Side-chain changes in a minibinder modelled against otoraplin

The starting design was a helical minibinder of 76 residues that could not be placed with confidence on its target, otoraplin from Osteoglossiformes. All structures and outcomes described here were computed, and none was measured.

Target sequence, possibly a single domain of the protein: MSRTTRLSLLLLTLCSASSAPPVDKLADAKLCADKECAYTISVARANEDFAAPDCRFINLKKGQMIYIYSKLLPKEGAGVFWSGSVYSDRYVDQMGVIGYFPRNLVTEIHVYNEDPIKVATTDVDFYCI

Starting binder: QSELLYVQLFVDAQMIKSEKERQKMLEFYKQAFREGENADEFAEIFIEKIENDEDLRKYADRFKELFEKWKILISQ

The predicted pose of the binder on its target:
Amino acid sequence: MSRTTRLSLLLLTLCSASSAPPVDKLADAKLCADKECAYTISVARANEDFAAPDCRFINLKKGQMIYIYSKLLPKEGAGVFWSGSVYSDRYVDQMGVIGYFPRNLVTEIHVYNEDPIKVATTDVDFYCI
Amino acid sequence: QSELLYVQLFVDAQMIKSEKERQKMLEFYKQAFREGENADEFAEIFIEKIENDEDLRKYADRFKELFEKWKILISQ
């Protein structure tokens, strides 16, 4: 009796060896103002709310200004995501966080860089811990 | 126009890899944000705090560059 119970526990432990997969890449390439993606491409306004599904993404509130740092070049059949940071004068700690959001939820107001360059993404572009 | 500067300086402060240095930089940012009456004054105060700190002074040139680029951008 105890051998069967212990074997079952060992098998369950061994079956849990599959770790969480890496964070899925949203794209293999992106457009940026510079090769380090350190400068803003444009500013946009959110047309509607967006709730971030995980830490790679940023929450948007309708009417918020978003400063765009990269524009992902979508994989075939994938959604189109941009990355940016919101302005908030009410809570300073909410500014400066960069995250992804669906491009179709914003309208560009002003473009600072008219000739963005293509940059390859890396795994670091999609980690957020 | 001013929002860009506030956001850009915060983004660069958040990119500092050392947690100890990053937290100190973010504290300087918050202090400058409270002390400055506008974006120009905020950036000047923030950069001065960075320059006067022996641990953070190595980052000062980057924030000065961002401020200068912003001044050029808004003058167009």

Each variant was made from, and compared with, the best design so far, called the reference.

1. K69H replaced a lysine in binder helix 4 whose contacts were undefined. The change was predicted to stabilize the complex and was carried forward. The binder now took up a defined position, with H69 against target Y39, suggesting that a compact ring suited this tyrosine better than a flexible lysine.

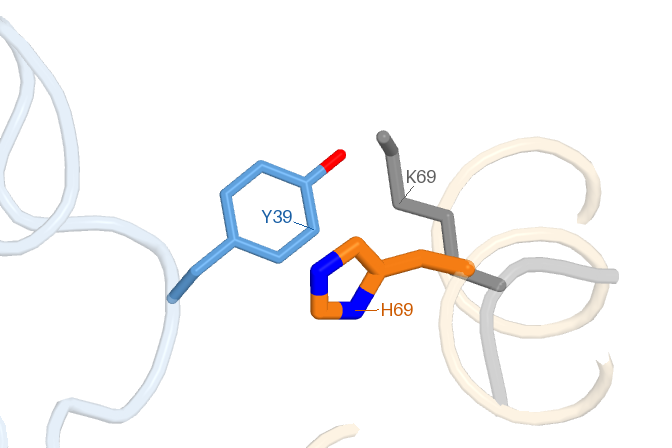
K69H beside target Y39, with the old side chain in gray, the new one in orange and the target in blue. Dashes in these pictures mark polar contacts in a single prediction; the text counts only contacts that most of the models share.

2. Q8D altered a helix 1 glutamine that hydrogen-bonded to the target's A38 backbone and Y69, and also lay against that tyrosine. The swap left a weaker predicted binder, which could no longer be placed reliably. Aspartate is shorter and lacks the amide donor, so it probably could not reproduce those bonds.

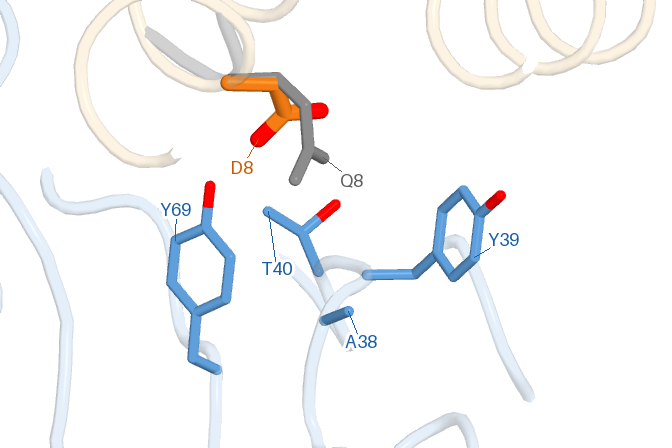
Q8D overlaid on the reference pose, with target A38, Y39, T40 and Y69.

3. Q14N shortened a helix 1 residue that only grazed target V97. The model suggested that affinity stayed about where it was. N14 brushed target G96 and V97, and neither amide appeared to contribute much.

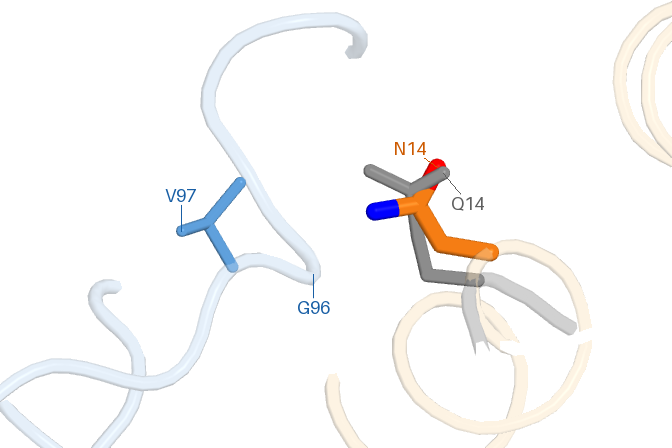
Q14N with target G96 and V97.

4. Q8V put a small, branched hydrophobe in place of the glutamine bonded to target A38 and Y69. The predicted outcome was a less stable complex. No dependable binding position emerged, plausibly because the valine side chain cannot form hydrogen bonds.

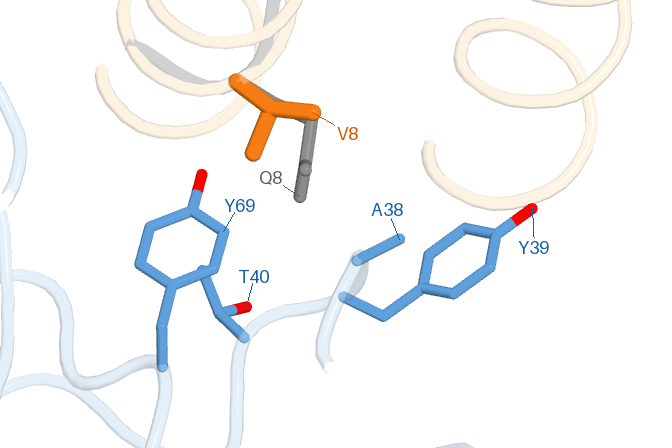
Q8V overlaid on the reference pose, with target A38, Y39, T40 and Y69.

5. Q8M offered target A38 and Y69 a flexible, nonpolar chain of roughly glutamine's length. Swapping it in weakened predicted binding and left the binder's placement uncertain. Reach alone apparently could not substitute for the amide.

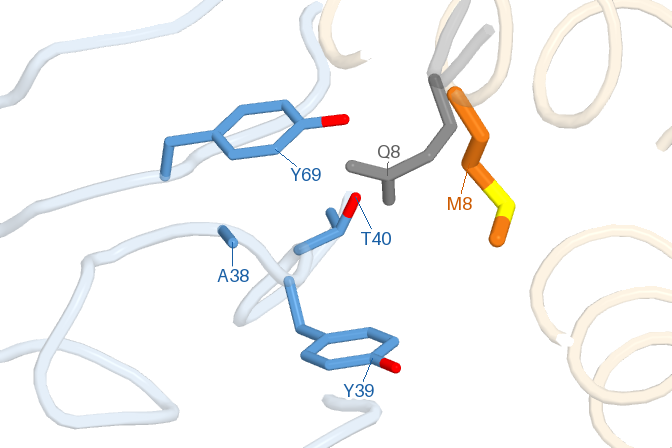
Q8M with target A38, Y39, T40 and Y69.

6. E3T changed a helix 1 glutamate that rested against target Y67 and Y87. Modelled affinity was lower than before, and the variant had no well-defined position. Threonine, short and branched at its β-carbon, may have fitted both the tyrosines and the helix less well.

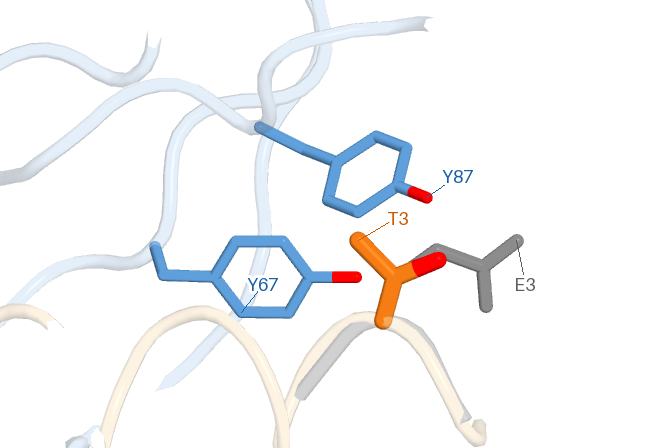
E3T overlaid on the reference pose, with target Y67 and Y87.

7. E3K reversed the charge lying against target Y67 and Y87. The complex was predicted to be about as stable, and the reference kept E3. K3 met the same tyrosines, which implied that a long, unbranched stem mattered more than the sign of its charge.

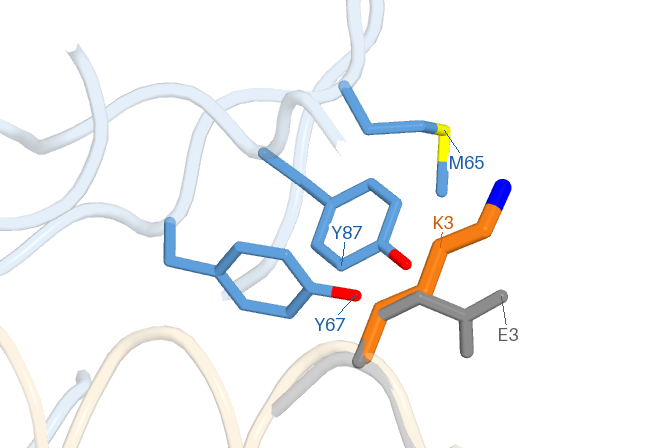
E3K with target M65, Y67 and Y87.

8. M15R replaced a helix 1 methionine in marginal contact with target I98. The swap gave a stronger predicted binder, which became the reference. R15 hydrogen-bonded to the backbone of target C37 and A38. Arginine's donors suit exposed loop carbonyls, and at this stage they probably supplied a useful anchor.

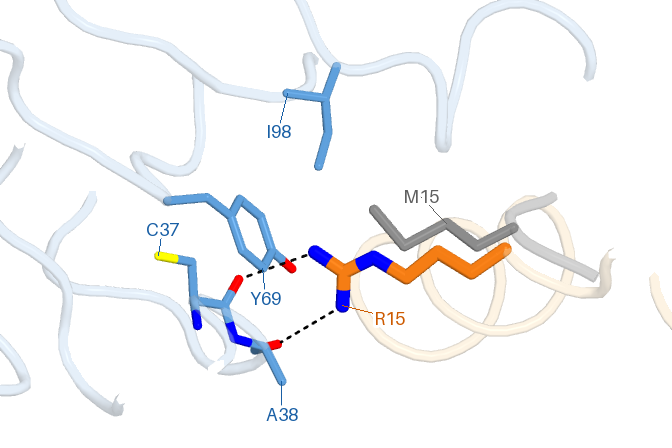
M15R with target C37, A38, Y69 and I98.

9. K30V removed a helix 2 lysine that formed a salt bridge with target D93. The change was computed to destabilize the complex. V30 only skimmed target V92, and binder Q14 lost the packing it had by then acquired with target G96. The missing charge pair was the likeliest cause.

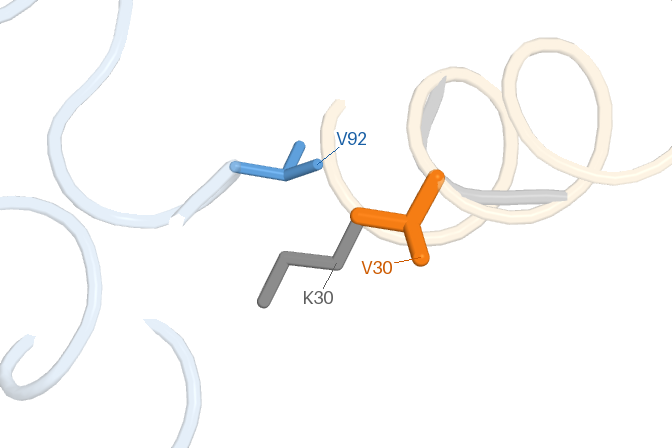
K30V with target V92, the earlier binder overlaid on the variant's pose.

10. Q8I substituted a bulky, branched hydrophobe for the glutamine bonded to target A38 and Y69. The model put affinity far lower than before. I8 scarcely reached target T40 and Y69, while binder Q14, F33 and R62 lost their respective contacts with target G96, D89 and Y39. Although binder E65 gained a hydrogen bond to target Y39, replacing the amide seemed to unsettle much of the interface.

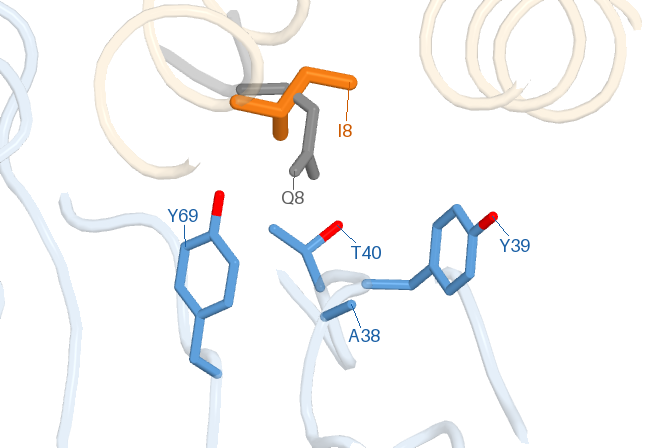
Q8I with target A38, Y39, T40 and Y69.

11. Q14R lengthened the side chain lying against target G96 and gave it a positive charge. The change was predicted to stabilize the complex greatly and was carried forward. R14 hydrogen-bonded to the backbone of target D93 and M95 and lay along G96 and V97, while binder V7 gained contact with target S85. Arginine probably reached carbonyls that the shorter amides could not.

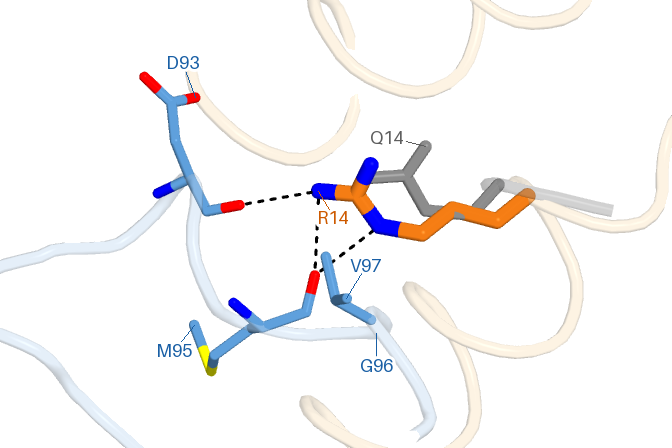
Q14R with target D93, M95, G96 and V97.

12. R14N exchanged that arginine, which spanned target D93, M95, G96 and V97, for a short amide. The swap left a much weaker predicted binder. N14 bonded only to the target's G96 backbone, and binder F33 lost contact with target M95. An added bond from binder R15 to the target's A38 backbone did not appear to make up for the lost reach.

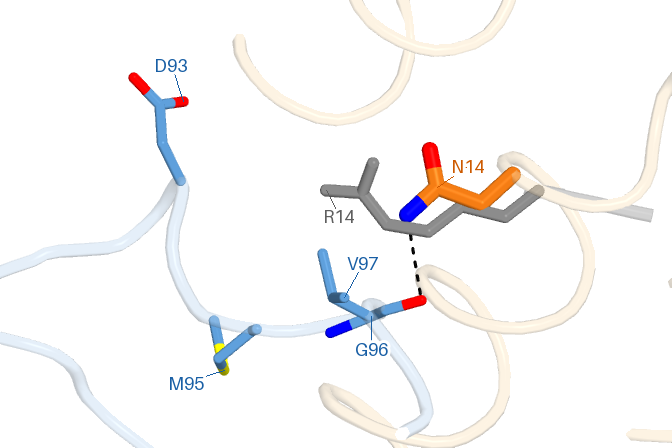
R14N with target D93, M95, G96 and V97.

13. F10G deleted a helix 1 ring that covered target V92 and M95. Modelled affinity remained roughly where it was. G10 made only slight contact with target M95 and G96, and binder V7 and F33 parted from target S85 and M95, respectively. New contacts, from binder Y29 to target V92 and binder R15 to the target's A38 backbone, may have compensated.

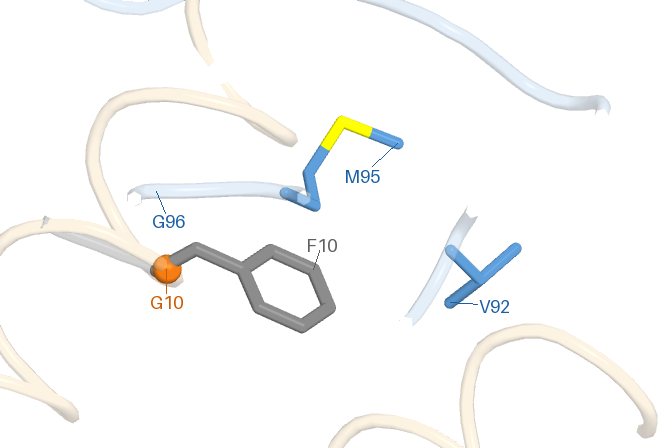
F10G with target V92, M95 and G96.

14. F33R replaced a helix 2 ring nestled among target Y87, D89, V92 and M95. The predicted outcome was a destabilized complex. R33 formed a salt bridge with target D89, but the ring's packing disappeared, as did the bridge from binder K30 to target D93. The new charge pair was apparently worth less than these losses.

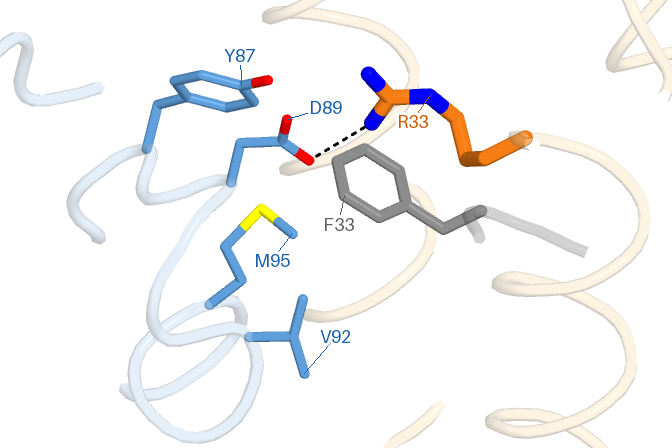
F33R with target Y87, D89, V92 and M95.

15. E3I placed a hydrophobe where glutamate met target Y67 and Y87. Swapping it in was expected to weaken binding. I3 retained both tyrosines and added target M65, so the contacts did not explain the result. The β-branching it shares with threonine was one possible cause.

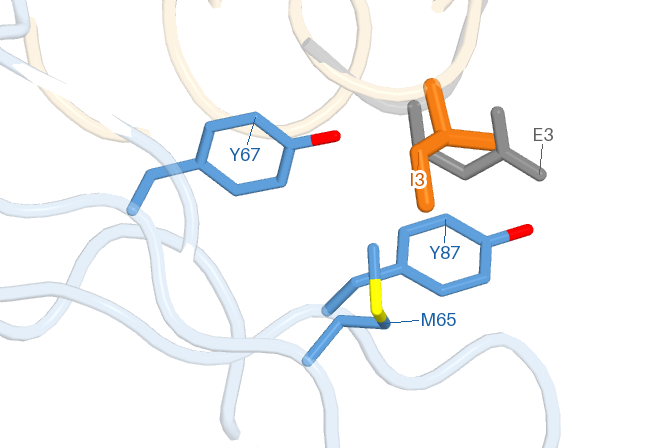
E3I with target M65, Y67 and Y87.

16. R15K altered an arginine that now bonded to the backbone of target E36 and C37 and leaned on A38. The model suggested essentially unchanged affinity. K15 lacked those bonds and merely grazed target A38, so they seemed dispensable in this reference.

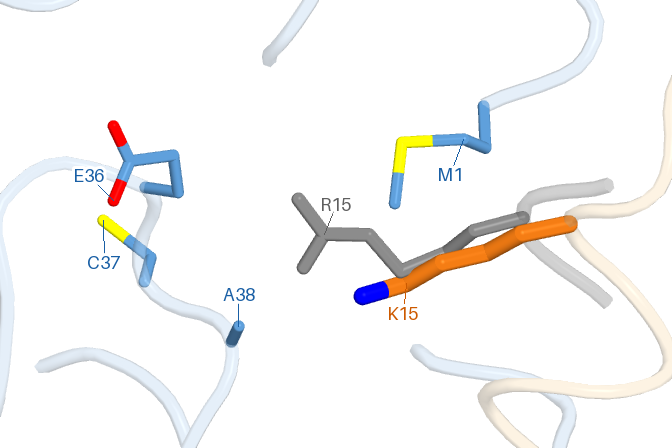
R15K with target M1, E36, C37 and A38.

17. R62S shortened a helix 4 arginine that hydrogen-bonded to target Y39. The change was predicted to destabilize the complex. S62 made no persistent target contact, and binder L66 and H69 also lost Y39, although binder Q8 gained contact with it and binder R15 bonded to the target's A38 backbone. R62 probably helped hold helix 4 against the tyrosine.

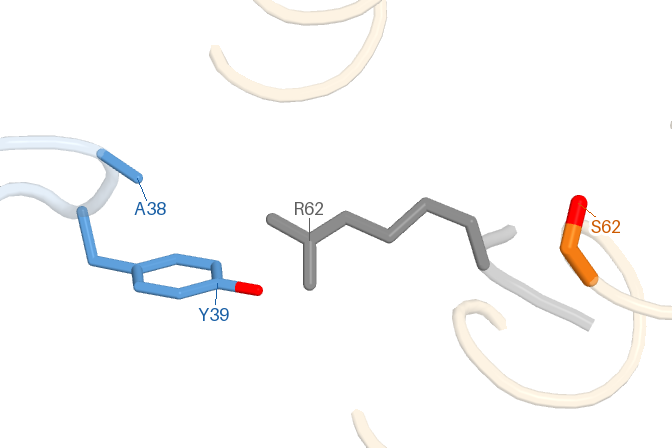
R62S with target A38 and Y39.

18. R15M restored the original methionine in place of the arginine contacting target E36, C37 and A38. The swap left an about equally good predicted binder, and R15 was retained. M15 rested on target A38 without the backbone bonds, and binder Q8 gained contact with target Y39. Arginine's earlier advantage here may have faded once R14 anchored the same helix.

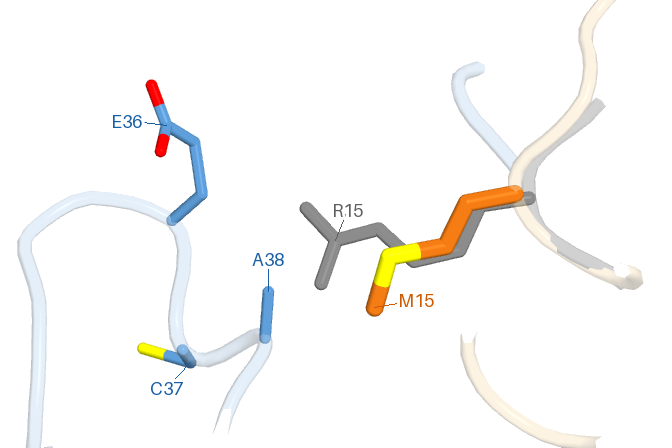
R15M with target E36, C37 and A38.

The best design overall was variant 11, carrying K69H/M15R/Q14R. It had a confidently modelled interface and was predicted to bind far better than the start.

Final binder: QSELLYVQLFVDARRIKSEKERQKMLEFYKQAFREGENADEFAEIFIEKIENDEDLRKYADRFKELFEHWKILISQ

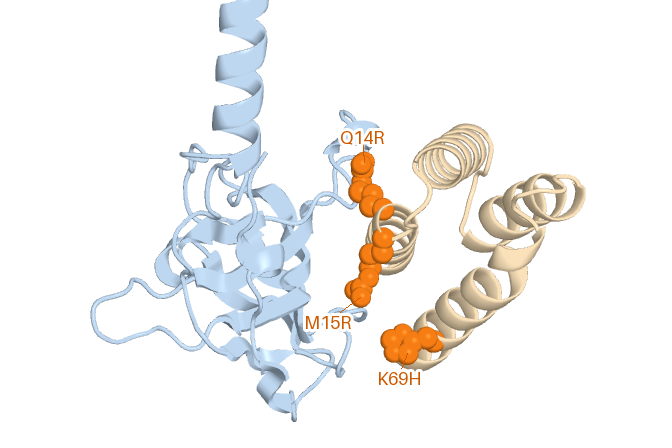
The final complex, with the target in pale blue, the binder in pale orange and the side chains that differ from the start as orange spheres.

Taken together, the predictions favored a binder that paired hydrogen bonds to the target's loop backbone with packing against its tyrosines. On binder helix 1, the clearest preferences were for arginine at 14, long enough to reach target D93 and M95, and glutamine at 8. Q8 outperformed every replacement tried, although the final model showed it only resting against target Y69. Position 3 favored a long, unbranched residue of either charge beside target Y67 and Y87. Position 15 accepted arginine, lysine or methionine once R14 was present, and the ring at 10 was dispensable. Binder L4, V7 and V11 added nonpolar contacts but were never varied.

On helix 2, the predictions favored lysine at 30, opposite target D93, and an aromatic ring at 33. On helix 4, they favored R62 and H69, which gathered with L66 around target Y39. They argued against β-branched residues at 3, acidic or hydrophobic residues at 8, short amides at 14, shortening the basic side chains at 30 and 62, and trading the ring at 33 for a charge.